Variants of a nanobody against Erwinia fumarate hydratase

The target is fumarate hydratase from Erwinia, possibly a single domain of it: MNVPDKDSEYPSDICAVVGRAVAQLISTNEAINKHSVLLVLHEHSEQTNDEALKSVYLLAFRAILERFH

The starting nanobody, numbered sequentially along its chain, is: QVQLVESGGGVVQPGRSLRLSCAASGFTFSSSAMGWYRQAPGKQRELVASIIALGDFKNYADSVKGRFTISRDNSKNTMYLQMNSLKPEDTAVYYCAKLSVIPGGIRIYWGQGTQVTVSS

In silico complex, binder last:
Amino acid sequence: MNVPDKDSEYPSDICAVVGRAVAQLISTNEAINKHSVLLVLHEHSEQTNDEALKSVYLLAFRAILERFH
Amino acid sequence: QVQLVESGGGVVQPGRSLRLSCAASGFTFSSSAMGWYRQAPGKQRELVASIIALGDFKNYADSVKGRFTISRDNSKNTMYLQMNSLKPEDTAVYYCAKLSVIPGGIRIYWGQGTQVTVSS
Repeated sequence: MNVPDKDSEYPSDICAVVGRAVAQLISTNEAINKHSVLLVLHEHSEQTNDEALKSVYLLAFRAILERFH
Repeated sequence: QVQLVESGGGVVQPGRSLRLSCAASGFTFSSSAMGWYRQAPGKQRELVASIIALGDFKNYADSVKGRFTISRDNSKNTMYLQMNSLKPEDTAVYYCAKLSVIPGGIRIYWGQGTQVTVSS
């Protein structure tokens, strides 16, 4: 049985911050693309002082860059 | 007030290099997302490169990857675009941009632009 586990996909906290970024783009009727998602991730990362959460944003940045080339 | 002043444009032969500069003021440069856009005659303004403070990530349009390099110097509040191996299709007005997210959406603050012309 080759069911993918959580470690073979992006962690749930990365998915959550990307999902929030996309939800904001939808709510403001902005286009959804690599550039806009990265901009919103950046803005959200500037809103927190939590170093662990900032690390999640950095990993989310990297995931978006790798996926959308 | 956001102020962006481009410089370094000019007329060059194909295969040559040019370096654009953008002097920024009126906002916290070191924590901002910035970009270079260009607009060729009769075409829509397009993103060339961006640099985002988080992780110092850099993005490039496919048409310029490997030839153009975006960078920033926070001590001088200046962003740069190094343009190598220039081609006639790079001819455009190049704009410095500050990229912001506001409650109403994405807002881009533009400079006045600098002309780059690549011709033999």

All structures and binding outcomes here are model predictions, and experiments might show otherwise.

The first mutant, G55V with V101Y, is a predicted loser for binding the target. In the starting design, binder G55 in CDR2 grazes target L58, and V101 in CDR3 rests against target L39, V40 and E43. The mutant cannot be placed reliably. Either larger side chain might crowd the interface, and the starting design remains the parent.

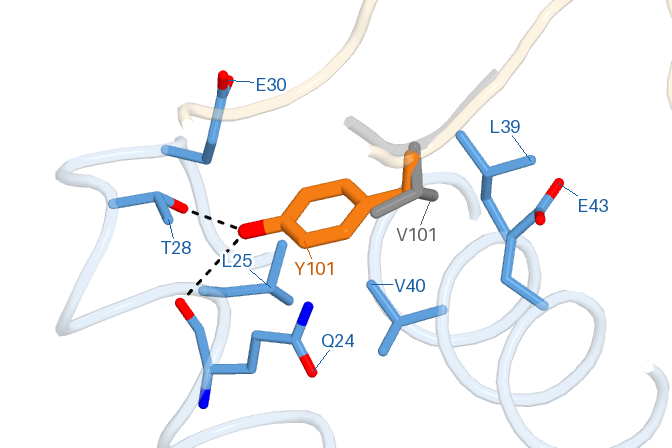
V101Y near target L39, V40 and E43, with the old side chain in gray, the new one in orange and target residues in blue. Throughout, dashed lines are the polar contacts of just the one model drawn; a bond that most other predictions lack is treated as absent in the text.

Should A53Q, L54I and F57Y be made in CDR2, recognition of the target is expected to improve. Binder I54 keeps target Y57 and F61 and adds H42 and L58. Binder Y57 trades target L58 and R62 for L38 while holding F61 and L65, and Q53 only brushes target H42. In CDR3, V101 and I102 gain backbone hydrogen bonds to target E43 and Q24, respectively. The hydrophobic patch may be better covered, although no single mutation can be credited. This mutant becomes the parent.

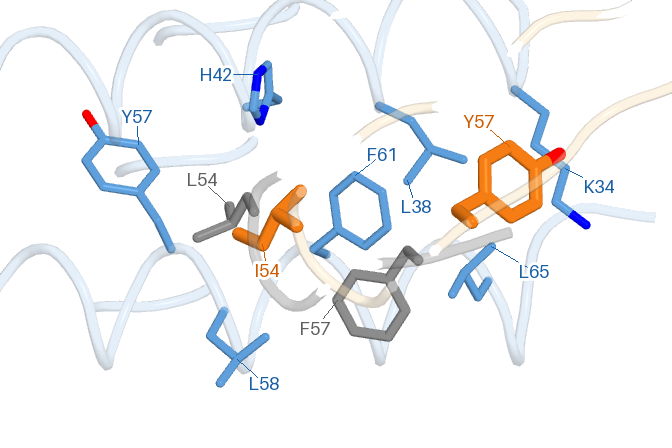
L54I and F57Y beside target L38, H42, Y57, L58, F61 and L65.

Adding I52F to the binder should make predicted binding tighter. This CDR2 residue retains target L38, H42 and F61 and now also reaches H35 and L39, suggesting that the ring fills space isoleucine leaves empty. Binder Q53 replaces S31 in making a backbone hydrogen bond to target H42, and binder N59 loses contact with target H35. I52F is carried forward.

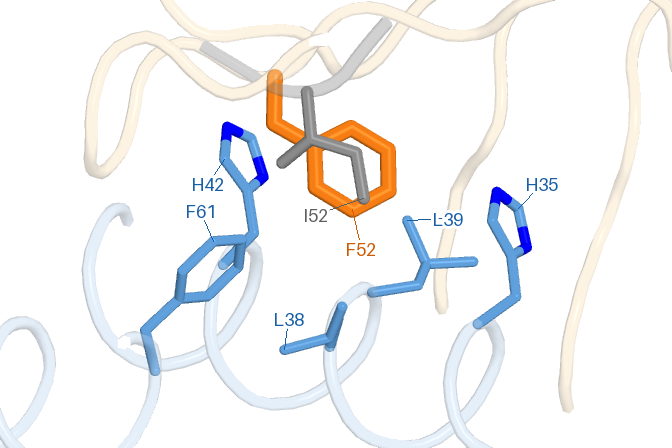
I52F among target H35, L38, L39, H42 and F61.

The computed binding call for Y57I is a loss. Isoleucine keeps target F61 and L65 but exchanges L38 for L58 and R62. Despite some new contacts elsewhere, binder F52 loses target H35, and V101 loses its backbone hydrogen bond to target E43. Tyrosine may seat CDR2 in a way that better supports the rest of the interface, and it is retained.

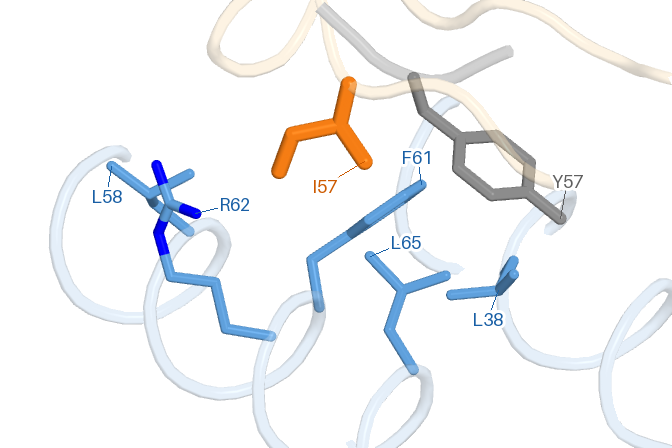
Y57I beside target L38, L58, F61, R62 and L65.

L99M with S100G, both in CDR3, is a predicted loser by a wide margin. Methionine still meets target L39, while glycine gives up serine's faint contact with target L39 and E43. Binder S50 and F52 lose their interactions with target H35, and Q53 its bond to target H42. The more flexible pair may shift how the neighboring CDR2 sits, and neither mutation is kept.

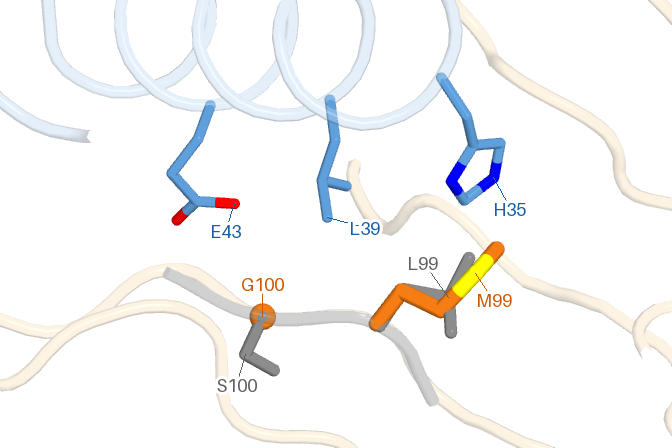
L99M and S100G near target H35, L39 and E43.

With S32N in CDR1, recognition of the target is expected to deteriorate. Serine and asparagine both lie at the edge of target H42, so local contacts do not explain the result. Farther away, binder V101 loses its backbone hydrogen bond to target E43 and I106 picks up target S36. The parent keeps S32.

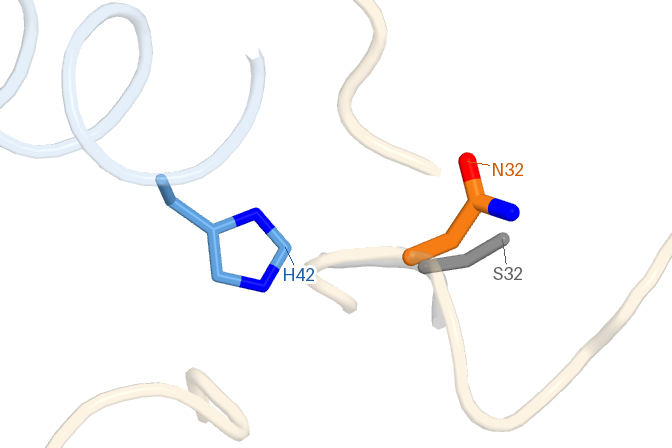
S32N next to target H42.

Adding F52S, Y57A and I102D should make modelled binding far weaker. The parent's F52 and Y57 together cover target H35, L38, L39, H42, F61 and L65, whereas I102 only skims target Q24. No reliable complex emerges for the mutant. Removing both rings is a plausible cause, though the new charge may contribute, and the set is dropped.

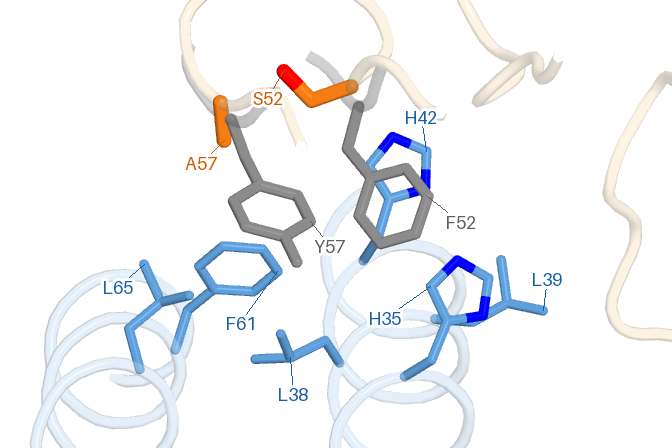
F52S and Y57A laid onto the parent's pose, with target H35, L38, L39, H42, F61 and L65.

The predicted call for F52T, I54L and S100H together is a large loss of binding. The mutant has no dependable position on the target. Threonine is probably too small and polar to replace the ring between target H35, L38 and F61, but its effect cannot be separated from those of leucine near target L58 and histidine near target E43. The parent stands.

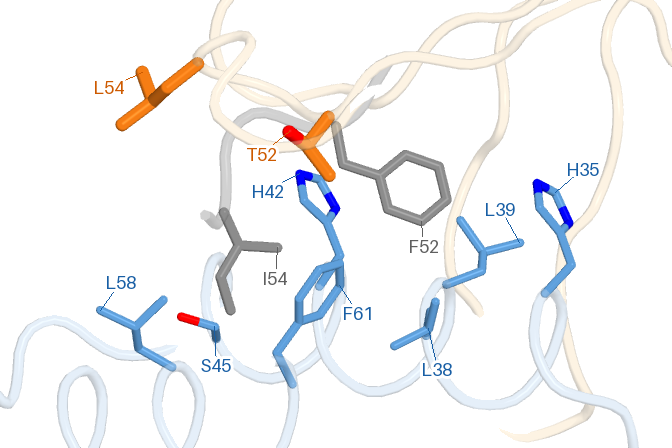
F52T and I54L laid onto the parent's pose, with target H35, L38, H42, L58 and F61.

The CDR3 mutant L99Y, S100R, I106R is a computed loser for binding. Y99 adds target H35 to L39, and R100 scarcely reaches target E43. R106 keeps target L39 and the backbone hydrogen bond to target E30 but no longer lies against that glutamate. Neither arginine forms a salt bridge, so the added charges appear to bring little. None of these mutations is retained.

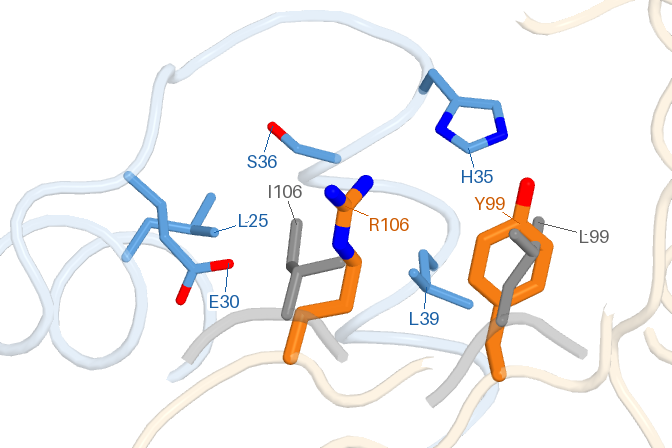
I106R and L99Y near target E30, H35, S36 and L39.

Should I54L and L99S be made, predicted recognition deteriorates sharply. Binder L54 keeps target H42, L58 and F61 but loses target Y57. S99 still touches target L39, though with far less nonpolar surface to offer. Binder L47 and S50 also lose their interactions with target H35, and Q53 its bond to target H42. The pair is set aside.

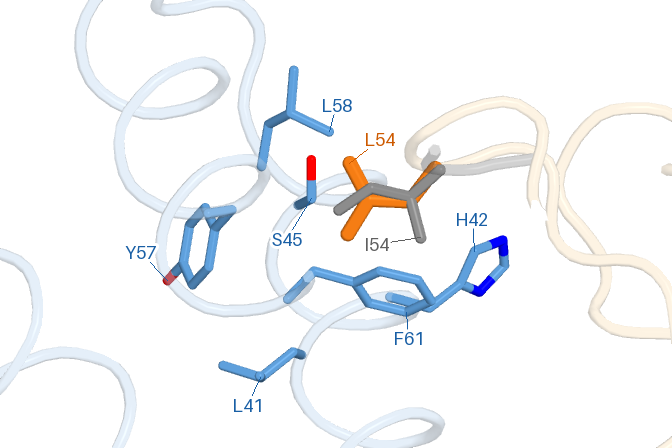
I54L beside target H42, Y57, L58 and F61.

Adding G55L, S100G and P103G is expected to make binding weaker. L55 gains packing against target L58 and R62, but its neighbor I54 loses target Y57 and L58, and G103 gives up proline's light contact with target T28. The extra glycines may also make CDR3 more costly to order on binding. The parent is unchanged.

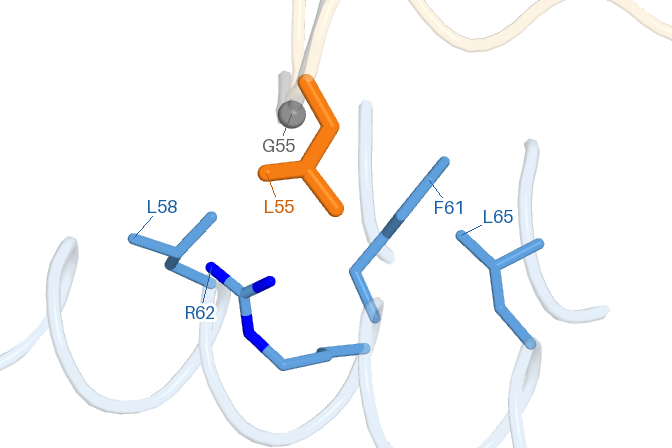
G55L near target L58, F61, R62 and L65.

The computed binding call for I102T is essentially no change. Isoleucine makes little contact with target Q24, and threonine forms a backbone hydrogen bond to it, an interaction that needs no particular side chain. This CDR3 side chain seems to contribute little, and I102 stays.

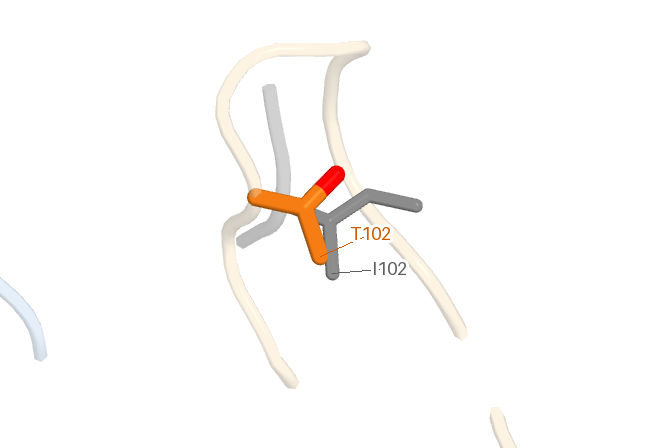
I102T, with no target residue close enough to be drawn.

F52V is a heavy loser for predicted binding. The parent's ring spans target H35, L38, L39, H42 and F61, and with valine the binder finds no well-defined placement. Because this mutation is made alone, it indicates that hydrophobicity is insufficient here and that the side chain probably needs bulk and reach as well. F52 is kept.

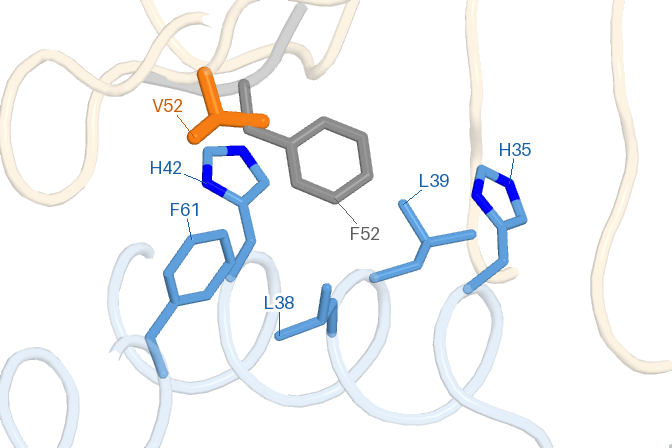
F52V among target H35, L38, L39, H42 and F61.

With F52R, G104A and G105D, recognition is expected to deteriorate greatly. The complex cannot be modelled with confidence. Arginine would bring a charge into the largely nonpolar site around target L38 and F61, and aspartate could be repelled by target E30, which both parent glycines lightly touch. These explanations cannot be separated, and the mutant is discarded.

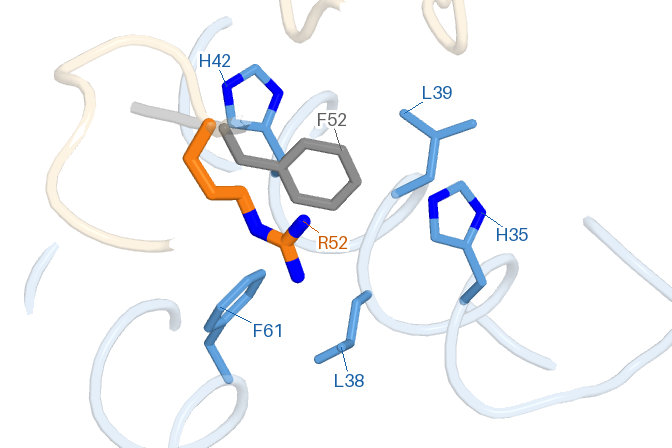
F52R laid onto the parent's pose, with target H35, L38, L39, H42 and F61.

Adding G55A and I106V should leave predicted binding about the same. A55 meets target F61, where glycine only grazes target L58. V106 preserves the packing against target E30 and L39 and the backbone hydrogen bond to E30, so a shorter branched side chain appears adequate. The parent is retained.

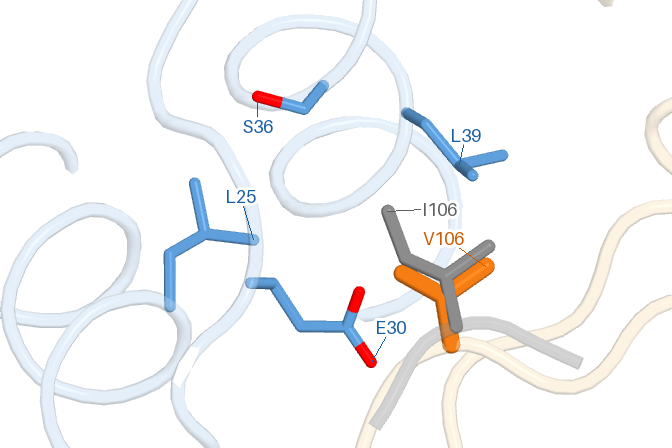
I106V near target L25, E30, S36 and L39.

The modelled binding call for V101K, I102L and I106Y is a large loss. In the parent, V101 and I106 both lie against target L39 and form backbone hydrogen bonds to target E43 and E30, while I102 is peripheral. The mutant yields no trustworthy arrangement. Lysine and tyrosine may be too large to let the loop approach closely, and the set is not kept.

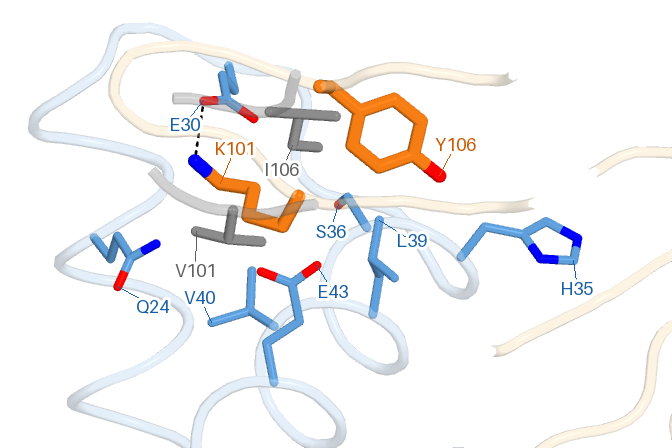
V101K and I106Y near target E30, S36, L39, V40 and E43.

I54W with Y57F and G105S is a predicted loser by a large margin. Its position on the target is unresolved. Tryptophan may overfill the space that I54 occupies among target H42, Y57, L58 and F61. The lost hydroxyl at binder position 57 or the serine near target T28 and E30 could also matter. The parent stands.

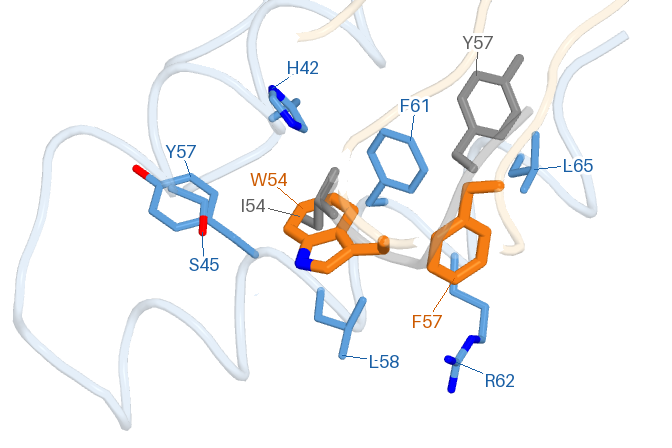
I54W and Y57F beside target H42, Y57, L58, F61 and L65.

Should I54L and G55L be made, recognition is predicted to improve. L54 gives up target Y57, but L55 lies against target L58, F61 and R62, a surface glycine leaves almost untouched. Binder S31 and V101 gain backbone hydrogen bonds to target H42 and Q47, respectively. Each mutation also appears in poorer mutants above, so either the accompanying changes cause those losses or the leucines work best together. Both are carried forward.

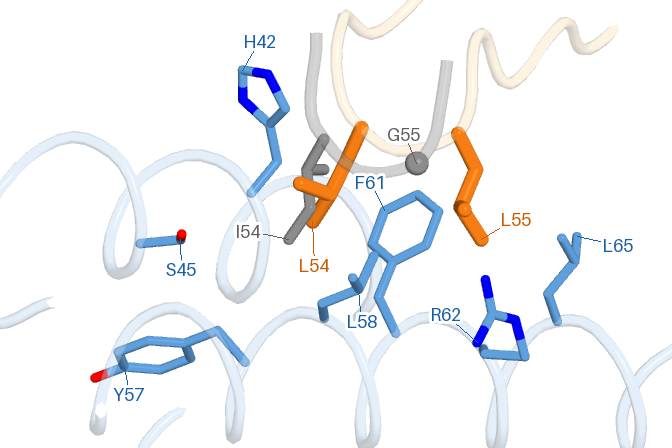
I54L and G55L beside target H42, Y57, L58, F61 and R62.

Adding G105P to this parent should make computed binding much weaker. Proline settles against target T28, whereas glycine only brushes target Q24, T28 and E30. Binder S31 and I102 lose their backbone hydrogen bonds to target H42 and Q24, although G104 gains one to Q24 and I102 meets target Q47. These exchanges hardly explain so large a loss, and proline's restricted backbone may distort CDR3. G105 is retained.

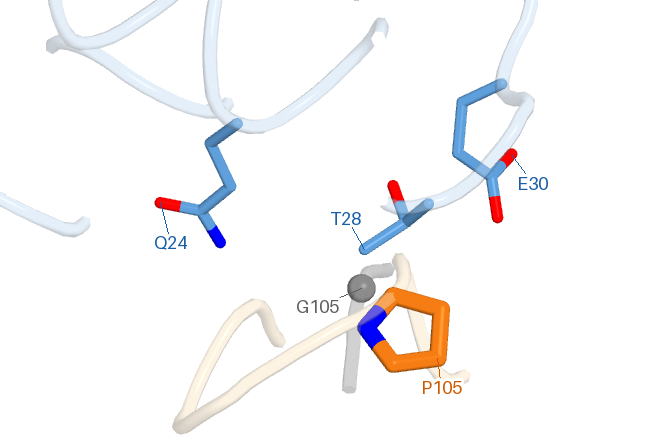
G105P near target Q24, T28 and E30.

The best design carries I52F, A53Q, G55L and F57Y, with position 54 back at its starting leucine. It has a confidently modelled interface and is predicted to bind far better than the starting nanobody.

Its sequence is: QVQLVESGGGVVQPGRSLRLSCAASGFTFSSSAMGWYRQAPGKQRELVASIFQLLDYKNYADSVKGRFTISRDNSKNTMYLQMNSLKPEDTAVYYCAKLSVIPGGIRIYWGQGTQVTVSS

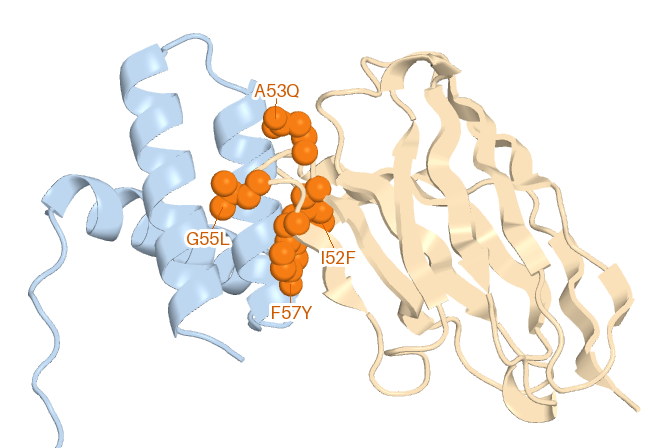
The final complex, with the target in pale blue, the binder in pale orange and side chains that differ from the start as orange spheres.

The predictions favor a binder whose CDR2 covers the target's helical surface around L38, H42, L58, F61 and L65 with nonpolar side chains. The clearest preference is phenylalanine at binder position 52, supported by leucines at 54 and 55 and by tyrosine rather than isoleucine at 57. In CDR3, they favor aliphatic residues around target L39: leucine at 99, valine at 101, and isoleucine or valine at 106. Backbone hydrogen bonds from binder S31 and Q53 to target H42, and from CDR3 to target Q24, E30, E43 and Q47, accompany this packing, while binder L47, S50 and N59 engage target H35. Binder position 102 accepts either isoleucine or threonine.

The predictions disfavor a small side chain at binder position 52, asparagine at 32 and proline at 105. On the weaker evidence of combined mutations, they also disfavor polar or charged residues at 52, tryptophan at 54, replacement of L99, bulky or charged residues at 101 and 106, and extra glycines in CDR3.